# Tuning a minibinder against a LAGLIDADG homing endonuclease domain

The target is a bacterial homing endonuclease LAGLIDADG domain-containing protein.

Target sequence: MNKPPEPSAPTTPFDQGLLLGILIGEGHFGGDGKQPHITLRMHTRHRKLFEAMLRICPGSRLYGPYDHGGRQYYQWMARGKVLREQLVPLLDALPMAELDDHVFERYTDMKTRYGLMNTTPLETQSRETQDTA

Starting minibinder: MKELIIPSYISDNELEEKVDKFFEKYGINEEDLDDLDEIIEPLEEFKKELEKDGFVMFWYEGELYILRIRPQ

None of these binders has been made or tested, so every structure and binding effect below is a prediction.

## The loop before helix 2, and helix 2 itself

If D34E and F46Y are applied to the binder, predicted binding goes up. Binder Asp34, in the loop, hydrogen bonds through its backbone to target Arg61 and also bonds to the backbone of target Lys81. The longer Glu34 keeps these bonds and rests against target Gly80 and Lys81.

In helix 2, binder Phe46 lies against target Gly64 and Tyr66. Tyr46 retains the ring contact with Tyr66, and its hydroxyl adds hydrogen bonds to that residue and the Gly64 backbone. Binder Leu64 also picks up target Leu54. Either change could explain the gain, and both enter the baseline, the best design so far.

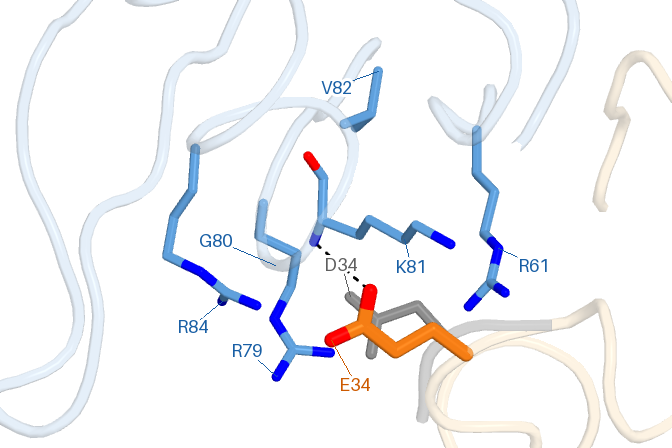
D34E near target Arg61, Gly80 and Lys81, with the old side chain gray, the new one orange and target residues blue. Only one of the repeated predictions is pictured each time, with dashes for its possible hydrogen bonds; the description keeps to bonds found in a majority of the models.

## Strand 2 and its surroundings

After Y46D and M57H, the binder is expected to bind far more loosely. Binder Met57, on strand 2, pairs its backbone with target Leu62 while its side chain meets target Glu51, Leu54 and Leu62. Histidine is more rigid and polar, and Asp46 lacks the ring that meets target Tyr66. Both could hurt, but the variant has no reliable bound model to check. The baseline stays.

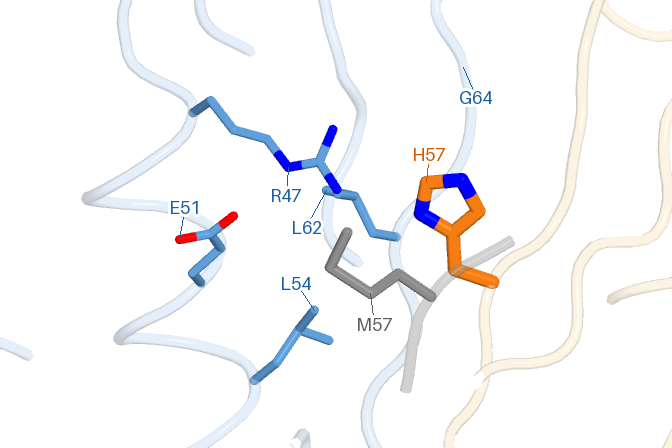
M57H beside target Glu51, Leu54 and Leu62.

Consider F55Y with G62A. Relative to the baseline, predicted affinity is sharply lowered. Binder Phe55, on strand 2, sits among target Leu62, Gly64, Pro65 and Tyr74, pairing its backbone with Gly64. An added hydroxyl may fit poorly there. Binder Gly62 has no lasting target contact, though its loop might need glycine's flexibility. These are guesses, since the variant cannot be placed with confidence.

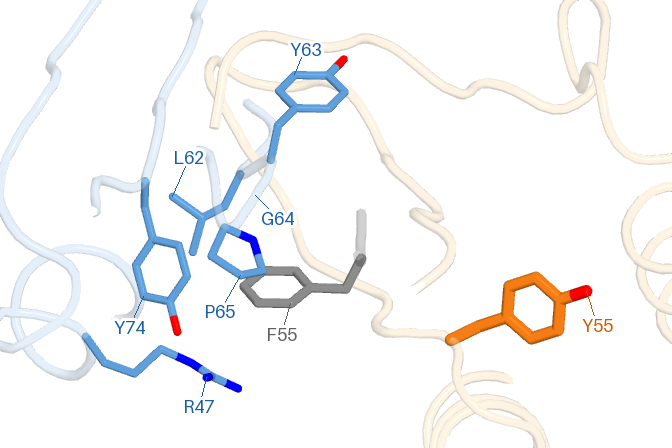
F55Y overlaid on the earlier pose, with target Leu62, Gly64, Pro65 and Tyr74.

The D53S and L64M variant shows much poorer predicted binding. Binder Asp53, in a loop, only grazes target Pro65, while binder Leu64 on strand 3 leans on target Glu51 and Leu54. Methionine preserves the hydrophobic character but loses leucine's branched shape. No dependable complex emerges, and the old contacts do not explain so large a drop.

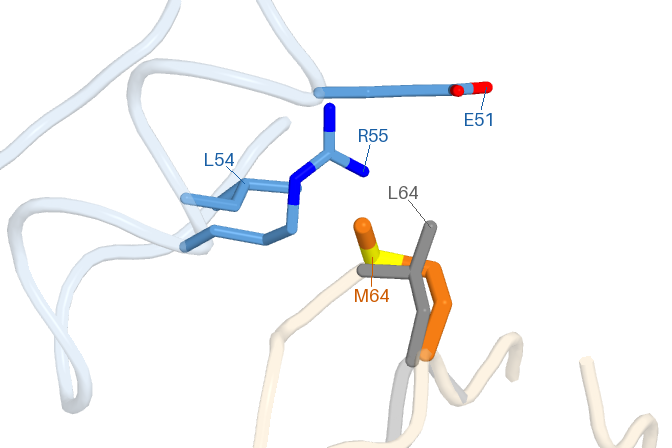
L64M beside target Glu51, Leu54 and Arg55.

E38P and E61R on the binder: computed binding is far down against the baseline. Binder Glu38, in helix 2, lies along target Arg79 and forms a salt bridge with it. Pro38 gives that up, keeping only the backbone hydrogen bond to target Tyr63. The backbones of binder Glu34 and Asp35 also release target Arg61, which bonds to binder Leu33 instead. Binder loop position 61 has no stable target contact before or after, so proline is the likelier culprit.

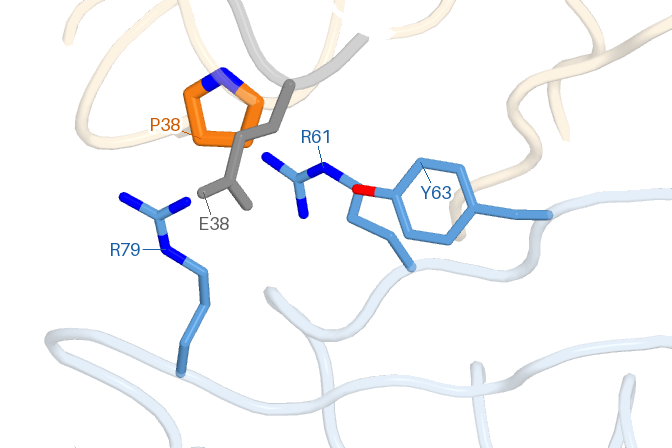
E38P with target Arg61, Tyr63 and Arg79.

When M57H and R68F are introduced, the modelled complex is much weaker. Binder Arg68, on strand 3, sits close to the similarly charged target Arg47, so removing its charge looks helpful on paper. The binding arrangement becomes uncertain, however. Both designs containing His57 fare badly, which suggests that the target's Leu54 and Leu62 patch prefers methionine, although neither isolates that change.

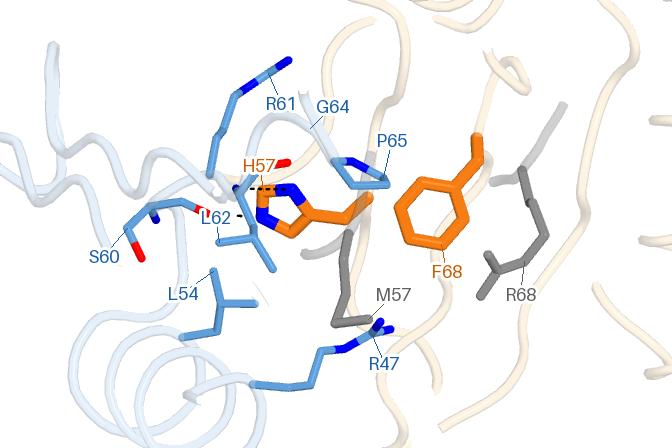
M57H and R68F with target Arg47, Leu54 and Leu62.

If F55A and V56L are applied, predicted binding falls steeply. Alanine removes the binder ring that covers target Leu62, Pro65 and Tyr74. Next door, binder Val56 rests on target Tyr63, and leucine is both larger and less inclined to form a strand. Lost packing and a less stable strand 2 are plausible causes, but there is no trustworthy pose to confirm either.

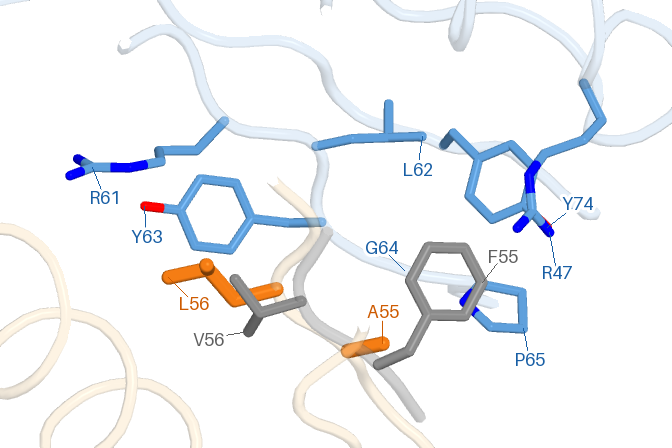
F55A and V56L with target Leu62, Tyr63, Pro65 and Tyr74.

After G54P and R68P, the binder is predicted to hold on far more loosely. Binder Gly54 only brushes target Gly64 and Pro65, and binder Arg68 offers just an unfavorable charge near target Arg47, so little direct contact is at stake. Both sit in strands, though, where proline restricts the backbone and removes an amide hydrogen. The model finds no convincing placement, perhaps because the sheet is disturbed.

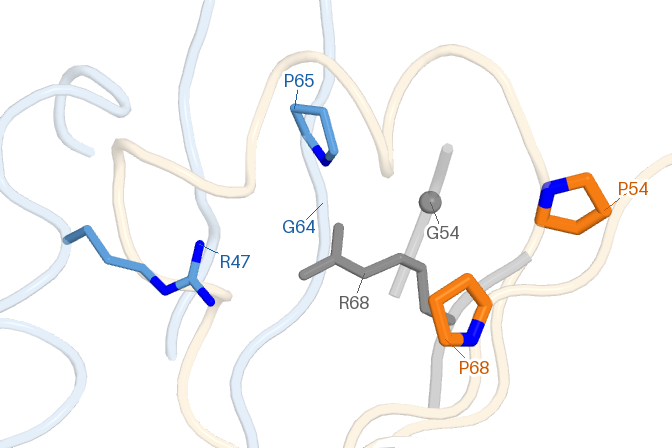
G54P and R68P overlaid on the earlier pose, with target Arg47, Gly64 and Pro65.

## Binder position 55 and the loops

Consider F55M with E61K. Predicted affinity is greatly raised over the baseline. Binder Met55 keeps the backbone pairing with target Gly64 and the packing against target Leu62 and Tyr74, while giving up the ring's contact with Gly64 and Pro65. A flexible chain may settle more comfortably here. Binder Lys61, like the glutamate before it, makes no persistent target contact. The contacts alone do not account for a gain this large. Both changes join the baseline.

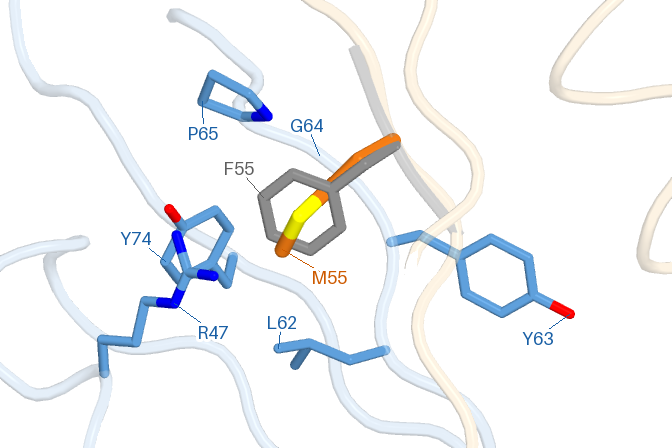
F55M among target Leu62, Gly64, Pro65 and Tyr74.

The D35V and M55E variant shows much poorer computed binding. Binder Glu55 looks well accommodated: it loses target Leu62 but keeps the Gly64 pairing, forms a salt bridge with target Arg47, and both touches and hydrogen bonds to target Tyr74.

The loop, meanwhile, comes away. Binder Val35 lacks the backbone bond that Asp35 makes to target Arg61, and binder Glu34 loses its hydrogen bonds to target Arg61 and Lys81 along with its Gly80 contact. That points toward the valine, without proving it. Neither change is kept.

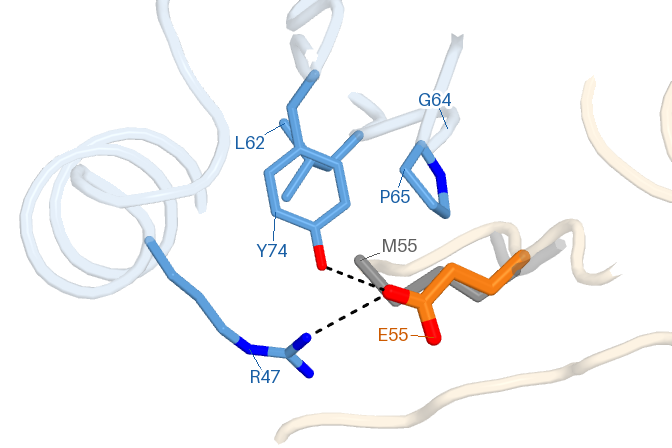
M55E with target Arg47, Gly64 and Tyr74.

D32F and M55Q on the binder: predicted binding is far below the baseline. Glutamine is about as long as binder Met55 but would bring a polar amide to target Leu62 and Tyr74. Binder Asp32 is a loop residue with no regular partner on the target, so phenylalanine there may simply be left exposed. With the complex unresolved, the cause stays open.

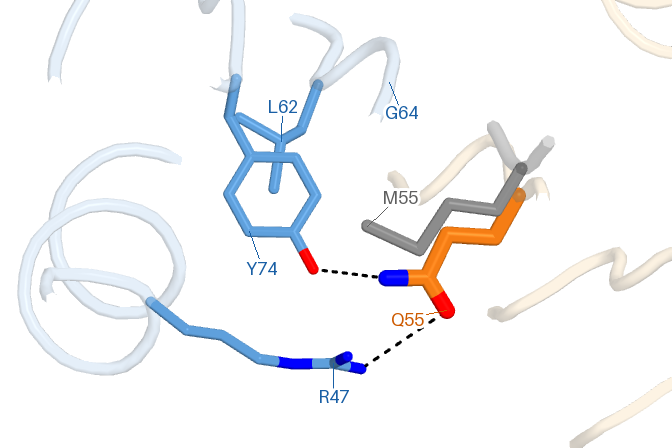
M55Q near target Arg47, Leu62 and Tyr74.

When E34Y and M55R are introduced, the predicted complex is far weaker. Arginine at binder position 55 would put a positive charge near target Arg47, and tyrosine may not reproduce the fit of binder Glu34 against target Gly80 and Lys81. Both readings lean on earlier structures, because this variant's position on the target is uncertain.

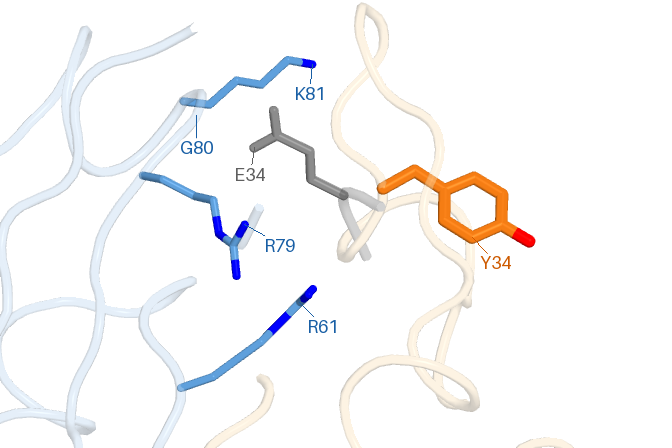
E34Y overlaid on the earlier pose, with target Arg61, Gly80 and Lys81.

## Binder Val56 and target Tyr63

If V56F and L64W are applied, expected binding drops a long way. Binder Val56 meets target Tyr63, and binder Leu64 meets Glu51 and Leu54 on a target helix. Both changes put large aromatics where compact side chains already make contact. Crowding is a reasonable inference, though no reliable bound structure shows it.

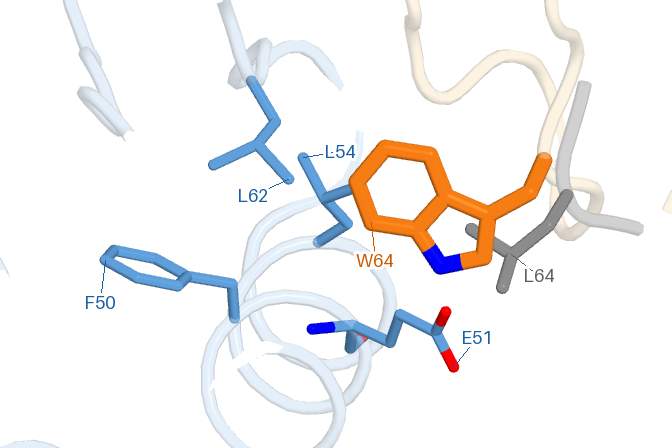
L64W overlaid on the earlier pose, with target Phe50, Glu51, Leu54 and Leu62.

After D53N and V56Q, the binder is modelled as binding much more loosely. Asparagine is a modest change at binder Asp53, which hardly reaches target Pro65. Glutamine replaces the hydrophobic, strand-favoring valine against target Tyr63 with a long polar chain. The new contacts cannot be read with confidence, but leucine, phenylalanine and glutamine all accompany large losses, consistent with a preference for something small and beta-branched.

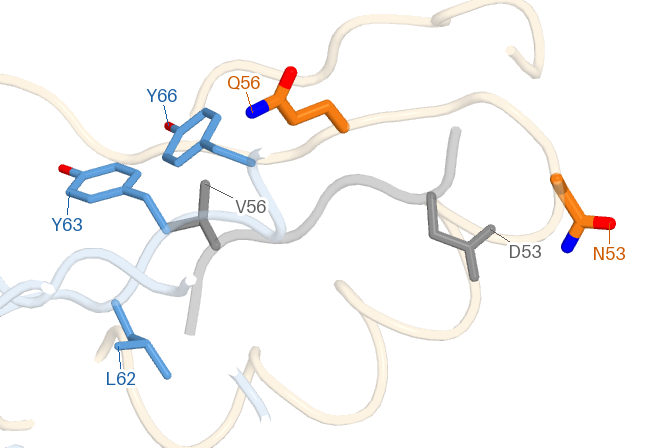
V56Q and D53N overlaid on the earlier pose, with target Leu62, Tyr63 and Tyr66.

## Along the target segment from Arg61 to Asp67

Consider D35E with M55S. Against the baseline, computed affinity is greatly lowered. Binder Glu35 only skims target Arg61, losing the backbone bond of Asp35. Binder Ser55 keeps the pairing with target Gly64 and adds a side-chain hydrogen bond to that backbone, but no longer reaches target Leu62 or Tyr74. Binder Met57 trades target Glu51 and Leu54 for Tyr74, and binder Leu64 also leaves Leu54. The added bond apparently cannot offset these losses.

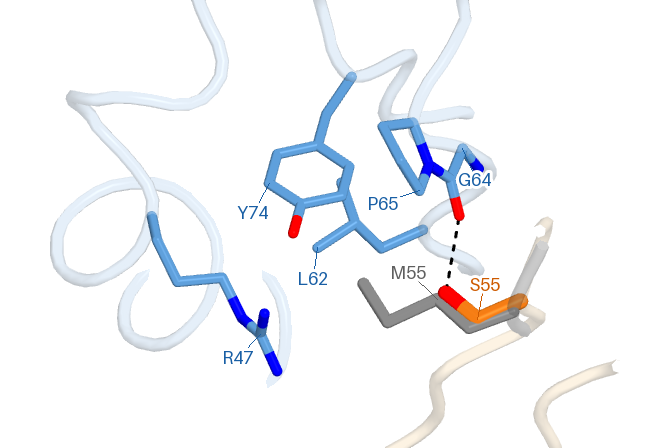
M55S with target Leu62, Gly64 and Tyr74.

The E34W and P42K variant shows poorer predicted binding. Binder Trp34 keeps the backbone bond to target Arg61 and spreads over target Lys81, Val82 and Gln86, but loses the Gly80 contact and the bond to the Lys81 backbone. Binder Asp35 takes over that bond and releases Arg61.

In helix 2, binder Lys42 touches target Tyr63 as proline does, yet binder Glu38 loses its hydrogen bond to Tyr63 and binder Tyr46 stops packing against target Tyr66. The new surface seems to come at the expense of the helix's seating.

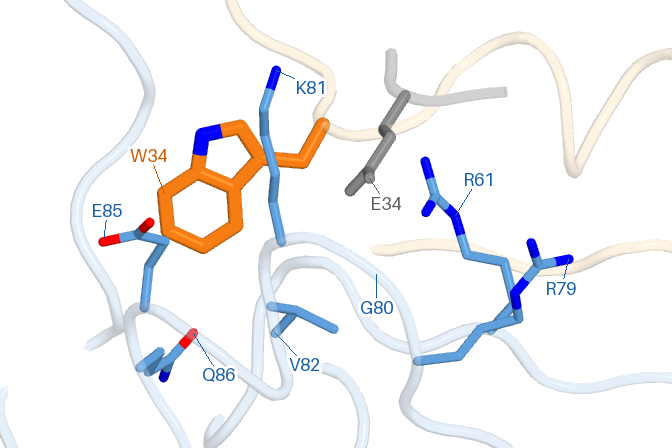
E34W with target Arg61, Lys81, Val82 and Gln86.

G54Q and M55E on the binder: predicted binding is up on the baseline. Where glycine scarcely makes contact, binder Gln54 lies against target Gly64 and hydrogen bonds to the Pro65 backbone. Binder Glu55 keeps the strand pairing and exchanges methionine's packing for a salt bridge with target Arg47 and a hydrogen bond to target Tyr74. Binder Lys52 now meets target Pro65 and forms a salt bridge with target Asp67, although binder Leu64 loses target Leu54.

M55E loses heavily alongside D35V and wins alongside G54Q, so a poor pair does not condemn both its members. Gln54 and Glu55 enter the baseline.

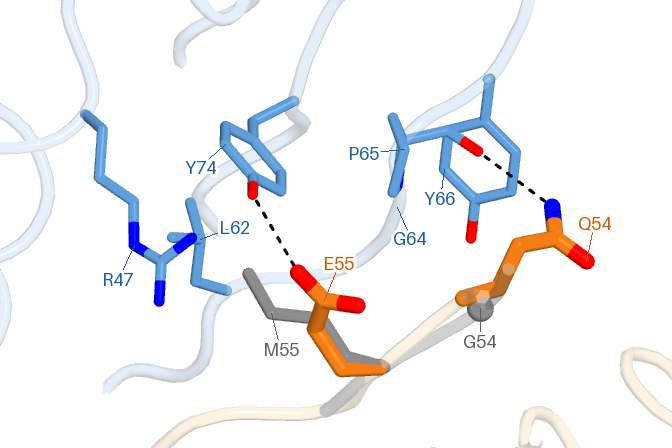
G54Q and M55E with target Arg47, Gly64, Pro65 and Tyr74.

When I39A and E55D are introduced, the computed complex is much weaker. Binder Ile39, in helix 2, presses against target Arg61, and alanine removes most of that side chain. Binder Asp55 keeps the negative charge but is a methylene shorter, so it may fail to reach target Arg47 and Tyr74. No well-defined pose is available to show which shortening matters more.

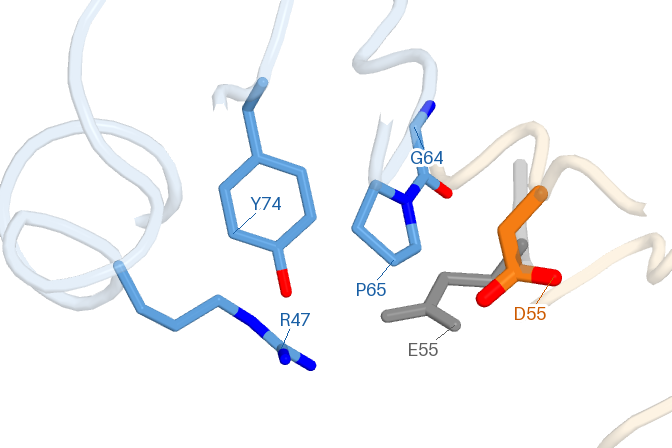
E55D near target Arg47, Gly64 and Tyr74.

If D35Y and R68D are applied, predicted binding goes down sharply. Binder Tyr35 keeps the backbone bond to target Arg61, hydrogen bonds to target Gln35 and lies against target Gln35, Arg79 and Gly80. Binder Asp68 removes the like charge near target Arg47 but finds no steady partner, and binder Lys52 slips off target Pro65. These mostly favorable-looking contacts do not explain the loss, and the baseline stands.

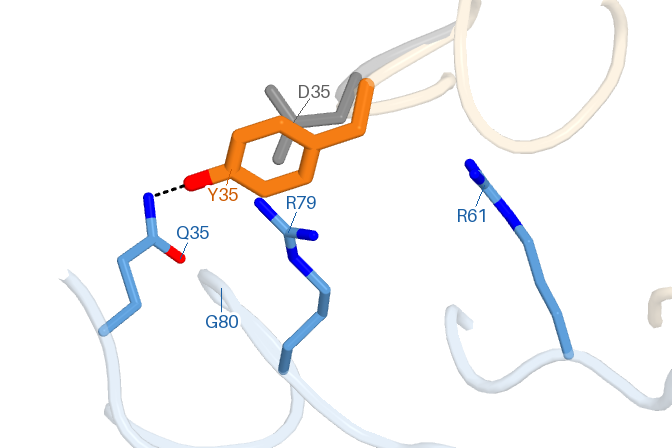
D35Y with target Gln35, Arg61, Arg79 and Gly80.

## The whole interface

The best design is the one reached with G54Q and M55E. Relative to the start it carries D34E, F46Y, G54Q, F55E and E61K, and it is predicted to bind far better, with a confidently modelled interface.

Final sequence: MKELIIPSYISDNELEEKVDKFFEKYGINEEDLEDLDEIIEPLEEYKKELEKDQEVMFWYKGELYILRIRPQ

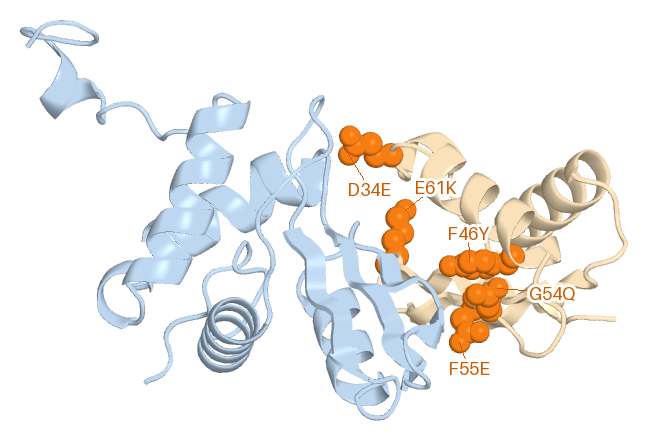
The final complex, with the target pale blue, the binder pale orange and side chains that differ from the start as orange spheres.

The predictions favor a binder whose strand 2 pairs with target Gly64 and Leu62 through the backbones of positions 55 and 57. On that strand, they favor Gln54 reaching the target Pro65 backbone, a compact Val56 on target Tyr63 and Met57 on target Leu62. Binder position 55 can use methionine for packing or, together with Gln54, glutamate to engage target Arg47 and Tyr74. Binder Lys52 and Trp59, never varied, flank this stretch, the lysine pairing with target Asp67 and the tryptophan covering target Leu54, Arg55 and Pro58.

In the loop and helix 2, the favored binder has Glu34 and Asp35 presenting their backbones to target Arg61, and Glu38 forming salt bridges with target Arg61 and Arg79. Binder Ile39 and Pro42 supply nonpolar contact with target Arg61 and Tyr63, and binder Tyr46 offers both a ring and a hydroxyl to target Tyr66.

The predictions disfavor proline in the binder's strands or at position 38, histidine at 57, aromatics at 34, larger side chains at 56 and 64, replacements for Asp35, and short or positively charged residues at 55. Every design changes two positions at once, so each of these single-residue preferences remains an inference.